# Reshaping a minibinder against a PadR domain protein

The target is a bacterial transcription regulator PadR N-terminal domain-containing protein.

Target sequence: MGRKTLETLTESMFYVLMALLRQARCGTEIAEYISAVTQSRVRLGPGTLYTILAKFEEVGLIRETAVEGRKRTYALTDAGLERYEEELVRLRSCLADAEEERRAMDYETEDGAQTVPG

Starting minibinder sequence: GWEEVMLEGPFFLHYLQRMIKKGTNFSDEILETIDELEIRLAKMMQIESEADGNELTEEQEKEMQSLADEVKKIEDKLDELLEEQQ

Computed backbone of the complex, before any changes:
């Protein structure tokens, strides 16, 4: 199965798309958004961010909407939104599977703990 | 600071390289200046790669800022040259 777009989103790529869901942003605003929403868990260096933005523009997931001097502002395209929604579905499935396994573990631990006299 | 230069500079470089590919006939001086821009930005990217997600050392920070200052001067020179060629 051949794909002409990205086959794999990294975590950073996912958050870059998320940063553009509600509004167009320039690169520094994207970095600030990601730091804020993840409480600095995801730290995106300017070189890495450039690479992601350049690739997303190349494959049509974002488009440039304005340039003021050297500041470039981007918006999500329909293809970018679709890719984000596809990834969100995948992550929900992964999370649901993991939560079910955690619940099985918790029942086993809770059963052991409930045998302790009060 | 250098973070903004490193983020935005490559887009400017890419824009100019795309114009060359589409047949824009830049002067030799502009072409050489674009090469100088590419060299400095590549060094900045290399420094970030060598840091491998860690904070920059004091030495790396100084080098990064020095490269950023050079890039700003090169970009200003390119803006001037491009206006003159129009």
């Amino acid at each position: 199965m051949g794909r002409k777009t990205l086959e794999t989103l990294t975590e950073s790529m996912f958050y870059v798309l998320m940063a553009l869901l509600r509004q167009a942003r320039c690169g520094t605003e994207i970095a600030e958004y990601i730091s804020a929403v993840t409480q600095s868990r995801v730290r995106l260096g300017p070189g890495t961010l450039y690479t992601i933005l350049a690739k997303f523009e190349e494959v049509g997931l974002i488009r440039e909407t304005a340039v003021e001097g050297r500041k470039r502002t981007y918006a999500l395209t329909d293809a970018g939104l679709e890719r984000y929604e596809e990834e969100l579905v995948r992550l929900r499935s992964c999370l649901a599977d993991a939560e079910e396994e955690r619940r099985a573990m918790d029942y086993e631990t809770e059963d052991g703990a409930q045998t302790v006299p009060g | 600071g250098w973070e903004e230069v490193m983020l935005e500079g490559p887009f400017f470089l890419h824009y100019l390289q795309r114009m060359i590919k589409k047949g824009t006939n830049f002067s030799d001086e502009i072409l050489e200046t674009i090469d100088e821009l590419e060299i400095r930005l590549a060094k900045m990217m290399q420094i970030e790669s060598e840091a491998d997600g860690n904070e920059l050392t004091e030495e790396q920070e100084k080098e990064m800022q020095s490269l950023a200052d050079e890039v700003k001067k090169i970009e200003d020179k390119l803006d001037e040259l491009l206006e003159e060629q129009q």

All structures and outcomes here are computed rather than measured, with each effect reflecting how favorable a predicted interface looks.

## Trial 1: Tyr15→His

Tyr15, on the binder's first helix, only grazes target Arg72. Replacing it with histidine is predicted to stabilize the complex, and this variant becomes the template, the best design so far on which further replacements are made. His15 has no steady partner, but binder His14 now hydrogen-bonds to target Tyr50 and binder Trp2 meets target Pro46, while binder Phe11 leaves target Tyr74. The benefit is probably indirect.

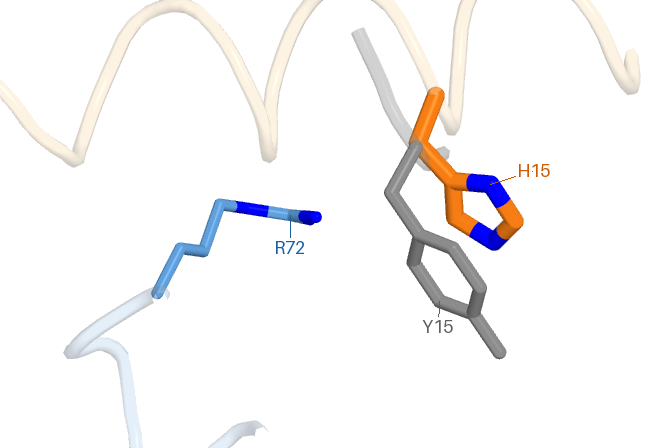
Tyr15→His near target Arg72, with the old side chain in gray, the new one in orange and the target in blue. Only one of the repeated predictions is pictured each time, with dashes for its possible hydrogen bonds; only those that persist from model to model count as bonds in the text.

## Trial 2: Phe11→Ile

The ring of binder Phe11 lies against target Tyr50, Ala54 and Arg72. Isoleucine is predicted to destabilize the complex severely, and the binder can no longer be placed reliably. This template seems to depend on the ring's broad surface, which a smaller, branched side chain cannot supply.

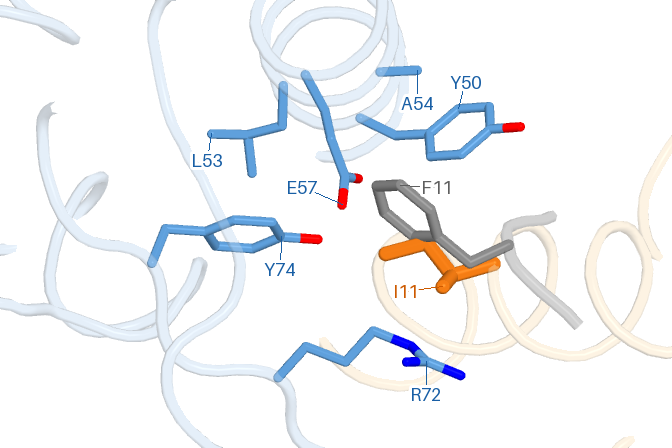
Phe11→Ile among target Tyr50, Ala54, Arg72 and Tyr74.

## Trial 3: Leu7→Lys and Glu8→Trp

In the binder's first helix, Leu7 touches target Gly27, Leu49 and Tyr50, and Glu8 leans on target Arg70. The pair of replacements brings a large predicted destabilization, with no convincing binding mode. Burying a lysine charge in a largely nonpolar site is a plausible cost, although the tryptophan may also contribute.

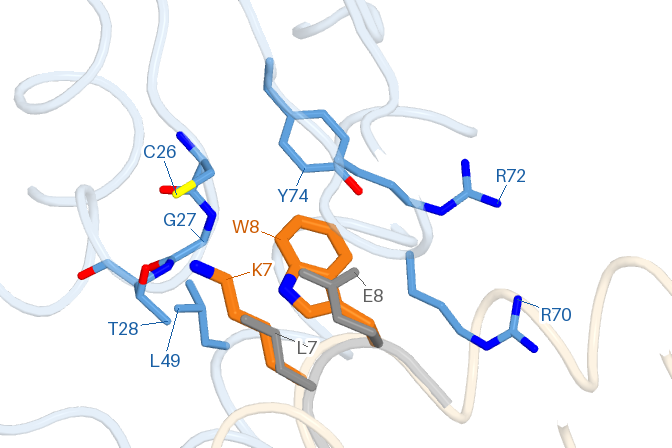
Leu7→Lys and Glu8→Trp, overlaid on the earlier design's pose, near target Gly27, Leu49 and Arg70.

## Trial 4: Met6→Ile

Binder Met6 covers Pro46 and Gly47 at the start of a target helix. With isoleucine there, the complex is predicted to be far less stable, and its geometry becomes uncertain. A side chain that branches close to the backbone may be unable to reach across this shallow surface.

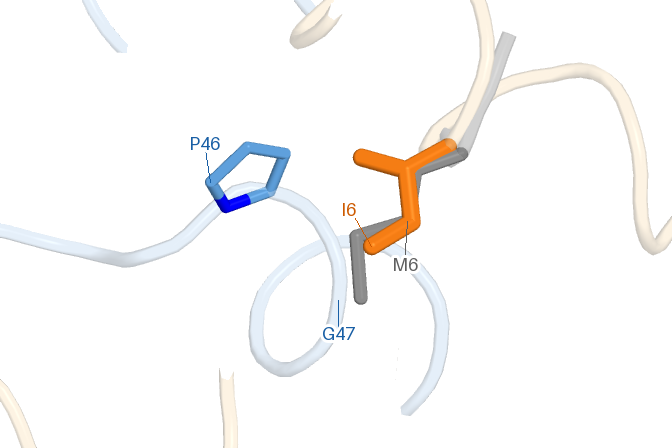
Met6→Ile beside target Pro46 and Gly47.

## Trial 5: Leu7→Trp and Phe12→Asp

Binder Leu7 sits against target Gly27, Leu49 and Tyr50, while binder Phe12 rests on target Arg70. These replacements are predicted to destabilize the complex greatly, leaving no dependable contacts to inspect. Tryptophan may be too bulky for the leucine's site, and aspartate gives up an aromatic face, but the effects cannot be separated.

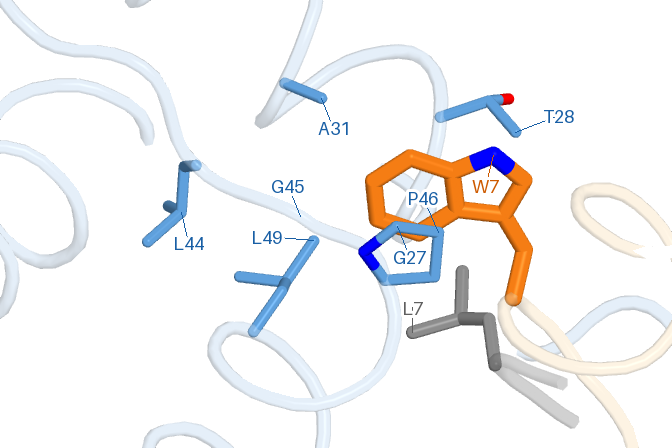
Leu7→Trp with target Gly27, Thr28, Pro46 and Leu49.

## Trial 6: Glu3→Ile and Asp79→Asn

Binder Glu3 touches target Pro46, and Asp79, on the binder's third helix, forms a salt bridge with target Arg70. Predicted stability falls, so the template stands. Ile3 still meets Pro46, but Asn79 has no lasting partner and binder Phe12 also loses Arg70. Weaker engagement of that arginine is a likely cause, though neither replacement is tested alone.

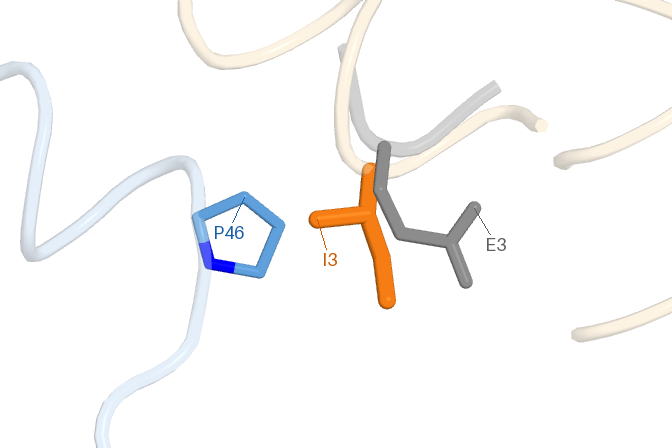
Glu3→Ile next to target Pro46.

## Trial 7: Met6→Ile, Phe11→Ile, His14→Asp and Met45→Phe

Binder Met6 covers target Pro46 and Gly47, and binder Phe11 meets target Tyr50, Ala54 and Arg72. The binder's His14 hydrogen-bonds to that tyrosine, while its second-helix Met45 touches both Gly47 and Tyr50. The combination is predicted to be strongly destabilizing, and no trustworthy arrangement emerges. Each isoleucine is already damaging alone in this template, so we learn little about positions 14 and 45.

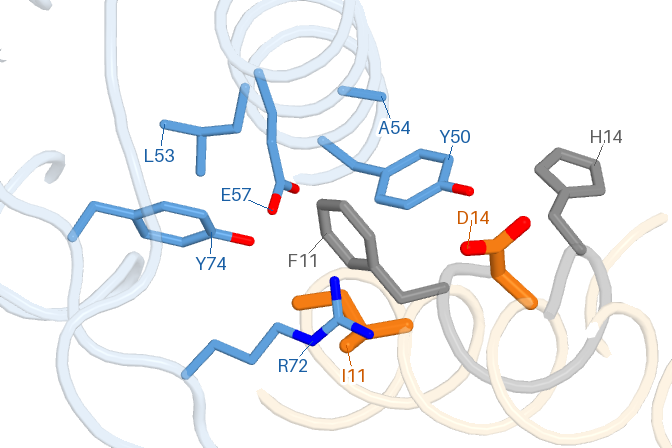
Phe11→Ile and His14→Asp near target Tyr50, Glu57 and Arg72.

## Trial 8: Glu8→Tyr, Phe11→Val, Met45→Val and Glu48→Tyr

Binder Glu8 contacts target Arg70, and binder Phe11 and Met45 both touch target Tyr50. Glu48, on the binder's second helix, lies against target Gly45 and hydrogen-bonds to the backbone of Gly47 and Thr48. Changing all four is predicted to destabilize the complex sharply. The binder's position is unresolved, but shorter side chains around Tyr50 and the missing carboxylate at 48 could both matter.

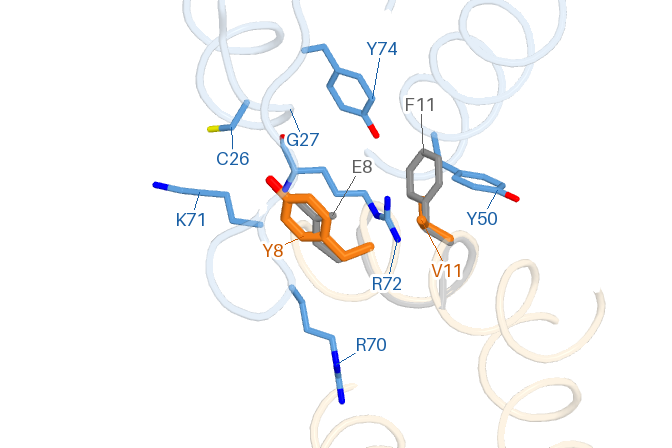
Phe11→Val and Glu8→Tyr, superposed on the earlier design's pose, with target Tyr50, Arg70 and Arg72.

## Trial 9: Met6→Phe and Pro10→Leu

Binder Met6 lies over target Pro46 and Gly47, and Pro10, a turn along the same binder helix, touches target Tyr50. Together the replacements are predicted to stabilize the complex greatly, and both enter the template.

The new side chains keep the same partners. Binder Phe11 regains target Tyr74, while binder His14 loses its hydrogen bond to Tyr50. A flat ring should suit the proline and glycine surface, and leucine offers nonpolar bulk while restoring the backbone NH that proline denies a helix. Either or both could account for the gain.

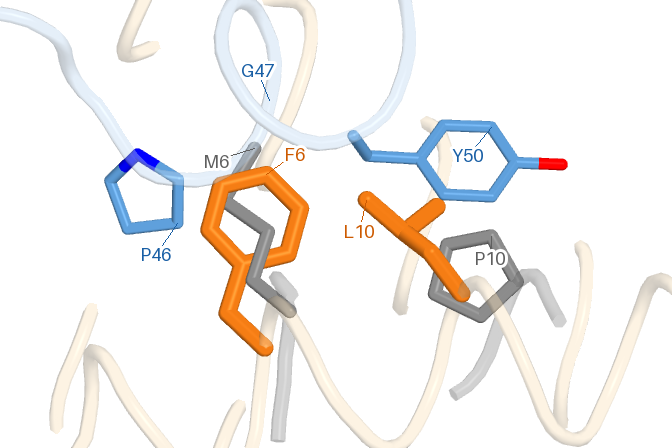
Met6→Phe and Pro10→Leu against target Pro46, Gly47 and Tyr50.

## Trial 10: Leu7→Phe, His14→Ile, Glu55→Ser and Asp79→Ser

Binder Leu7 now contacts target Gly27 and Tyr50, and binder Asp79 pairs with target Arg70. The binder's His14 and loop residue Glu55 only brush target Tyr50 and Arg43, respectively. A large loss of stability is predicted, with no well-defined docking. Crowding at position 7 and lost contact with Arg70 are reasonable suspects, though neither is isolated.

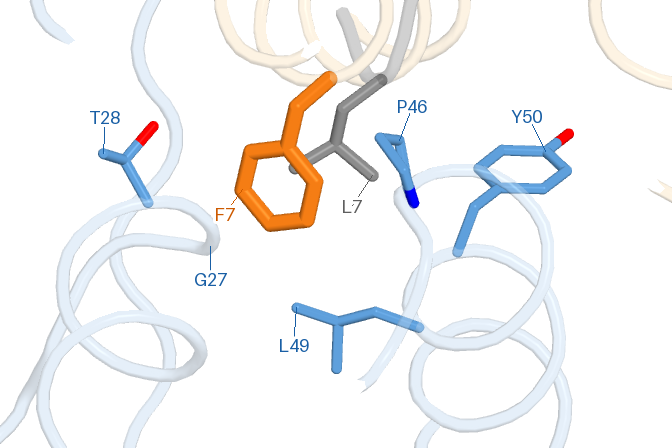
Leu7→Phe among target Gly27, Pro46, Leu49 and Tyr50.

## Trial 11: Glu3→Met and Glu48→Asp

Binder Glu3 rests on target Pro46. Binder Glu48 runs along target Gly45, Pro46 and Gly47, hydrogen-bonding to the backbone of Gly47 and Thr48 and to the Thr48 side chain. The replacements are predicted to destabilize the complex markedly.

Met3 keeps Pro46, but Asp48 retains only the backbone bond to Gly47. A carboxylate suits the exposed NH groups at the start of a helix, and aspartate, one methylene shorter, probably cannot reach far enough to cap it fully. A contribution from Met3 remains possible.

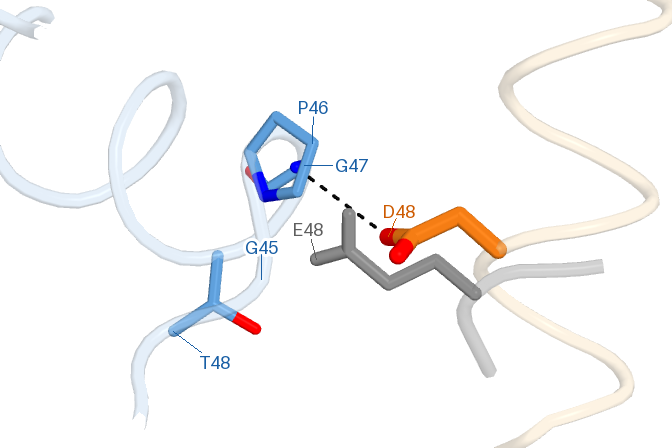
Glu48→Asp at target Gly45, Pro46, Gly47 and Thr48.

## Trial 12: Phe6→Ile, Phe11→Lys, Phe12→Leu and Asp28→Glu

On the binder, Phe6 covers target Pro46 and Gly47, Phe11 contacts target Tyr50, Leu53, Arg72 and Tyr74, and Phe12 meets target Arg70. Binder Asp28 has no steady target partner. The modelled complex is heavily destabilized and has no reliable geometry. Removing three interface rings while putting a positive charge near Arg72 probably costs too much.

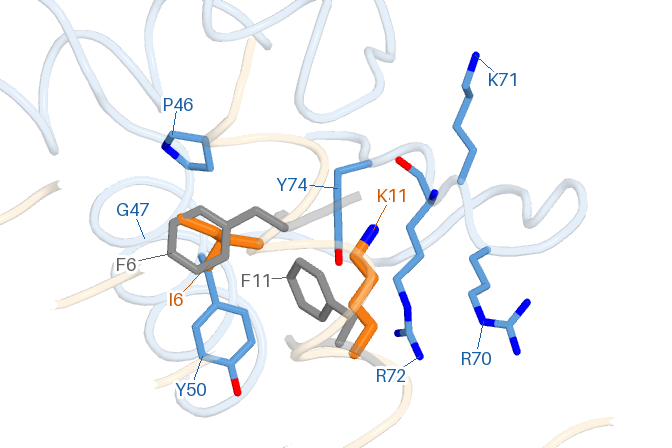
Phe11→Lys and Phe6→Ile, laid onto the earlier design's pose, near target Pro46, Tyr50 and Arg72.

## Trial 13: Glu48→His

Here binder Glu48, which caps the target helix at Gly47 and Thr48, changes alone. Histidine is predicted to destabilize the complex severely, and the binder finds no clear seat. Taken with the aspartate variant, this suggests that the site needs both glutamate's charge and its reach.

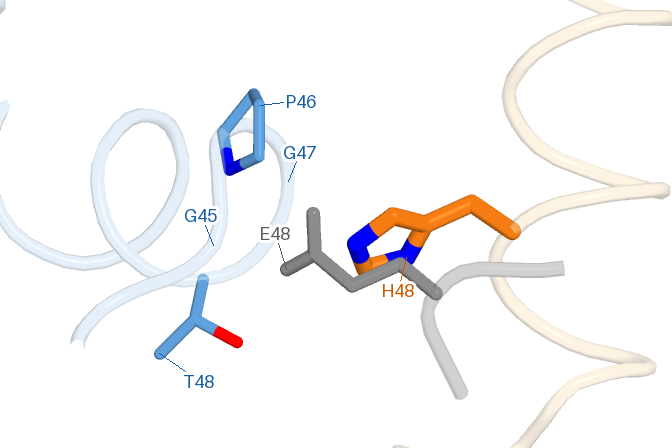
Glu48→His facing target Gly45 through Thr48.

## Trial 14: Phe11→Ile

This replacement returns in a template carrying Phe6 and Leu10, where binder Phe11 touches target Tyr50, Leu53, Arg72 and Tyr74. Predicted stability is essentially unchanged, and the template keeps phenylalanine.

Ile11 holds only Arg72, while binder Glu8 leaves target Arg70 to hydrogen-bond with the backbone and side chain of target Thr28. Those bonds may offset the lost packing. The contrast with trial 2 suggests that the changes at 6 and 10 make the ring dispensable.

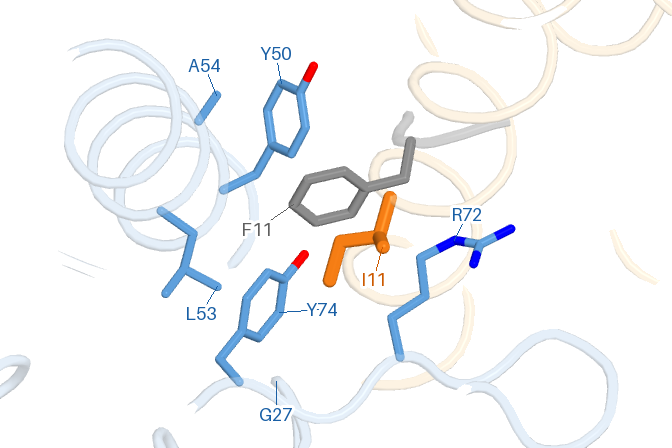
Phe11→Ile with target Tyr50, Leu53, Arg72 and Tyr74.

## Trial 15: Glu3→Asp

Glu3, near the binder's N terminus, lies against target Pro46. Shortening it is predicted to leave the complex about as stable as before, and it is not carried forward. Asp3 only skims the proline, so that contact probably contributes little.

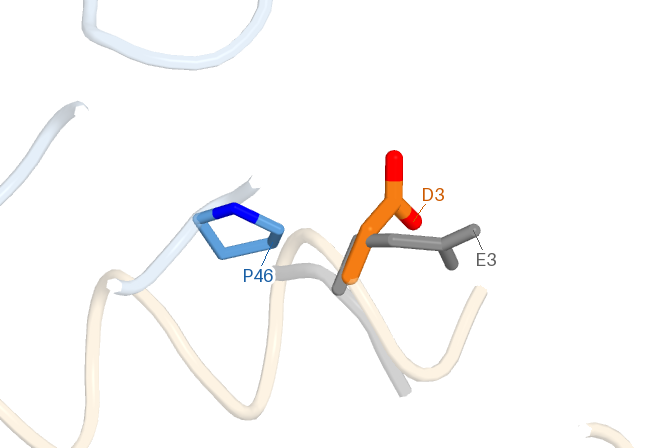
Glu3→Asp beside target Pro46.

## Trial 16: Glu4→Leu

Binder Glu4 makes glancing contact with target Thr28. Leucine is predicted to destabilize the complex, although it touches Thr28 just as lightly. Target Pro46 trades binder Trp2 for Leu7, and binder His14 regains its bond to target Tyr50. These contacts do not explain the loss.

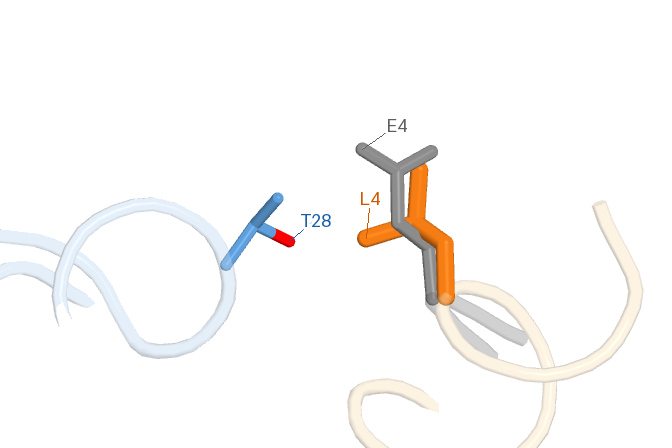
Glu4→Leu near target Thr28.

## Trial 17: Phe11→Ile, Asp28→Pro, Gln65→Lys and Asp79→Trp

Binder Phe11 contacts target Tyr50, Leu53, Arg72 and Tyr74, and binder Asp79 makes its salt bridge with target Arg70. Asp28 and Gln65, on the binder's second and third helices, have no persistent target contacts. The set is predicted to stabilize the complex, and all four replacements join the template.

Ile11 touches Arg72 and Tyr74, Trp79 lies against Arg70, and Pro28 and Lys65 remain without target partners. Binder Glu8 and Phe12 leave Arg70, with Glu8 again bonding to target Thr28. Since Ile11 alone is neutral, the gain presumably involves the other replacements. An indole against arginine could offer a cation–π interaction, but no variant isolates it.

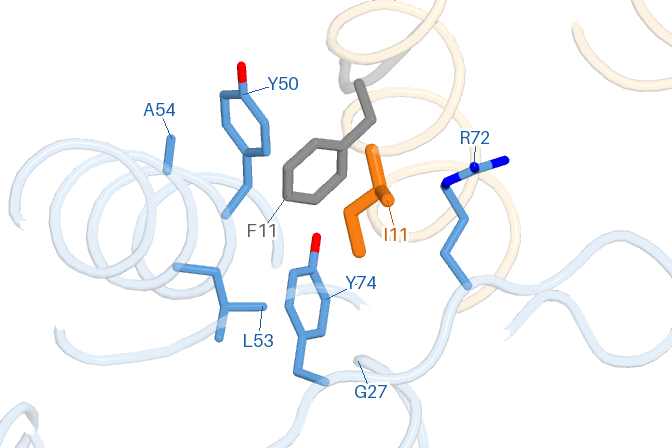
Phe11→Ile amid target Gly27, Tyr50, Arg72 and Tyr74.

## Trial 18: Glu8→Arg

Binder Glu8 now hydrogen-bonds to target Thr28 and touches target Lys71. Reversing its charge is predicted to destabilize the complex, so glutamate stays. Arg8 loses the Thr28 bonds and sits against target Arg70, where like charges probably repel. Binder Glu4 also loses Thr28, binder Ile11 leaves target Tyr74, and binder His15 gives up a hydrogen bond to target Arg72.

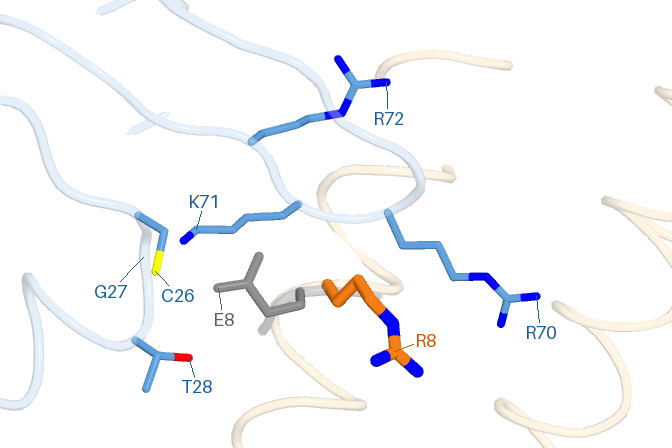
Glu8→Arg with target Thr28, Arg70, Lys71 and Arg72.

## The resulting design

The best design comes from trial 17 and is predicted to form a far more stable complex than the starting binder. It carries Met6→Phe, Pro10→Leu, Phe11→Ile, Tyr15→His, Asp28→Pro, Gln65→Lys and Asp79→Trp.

Final sequence: GWEEVFLEGLIFLHHLQRMIKKGTNFSPEILETIDELEIRLAKMMQIESEADGNELTEEQEKEMKSLADEVKKIEDKLWELLEEQQ

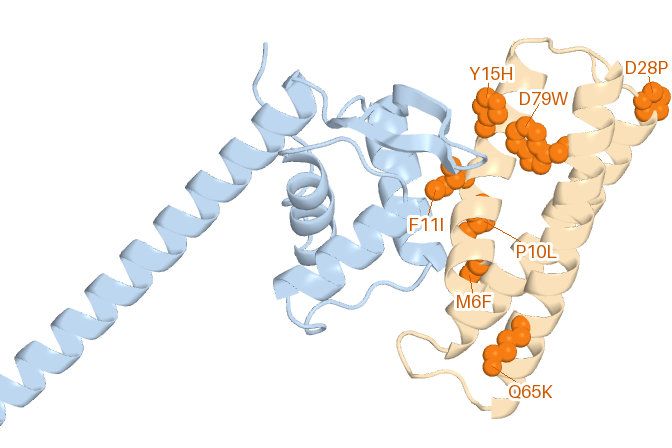
The whole final complex, with the target in pale blue, the binder in pale orange and side chains that differ from the start as orange spheres.

## What this target wants from a binder

The predictions favor a glutamate at binder position 48, capping the target helix at Gly47 and Thr48, alongside a nonpolar face on the binder's first helix. That face places Phe6 over target Pro46 and Gly47, Leu7 against target Gly27 and Leu49, and Leu10 on target Tyr50. Binder position 11 is best kept hydrophobic, with isoleucine tolerated only once Phe6 and Leu10 are present.

Around this core, the favored design offers the target's basic residues acidic or aromatic partners. Binder Glu4 and Glu8 engage target Thr28 and Lys71, binder Asp76 and Trp79 meet target Arg70, and binder His15 bonds to target Arg72. At the rim, binder His14 bonds to target Tyr50 and binder Arg18 pairs with target Glu57.

In the binder, the predictions argue against isoleucine at 6, leucine at 4, arginine at 8 and histidine at 48. Aspartate or tyrosine at 48, and lysine or aromatic rings at 7, also look unfavorable, though these appear only alongside other replacements.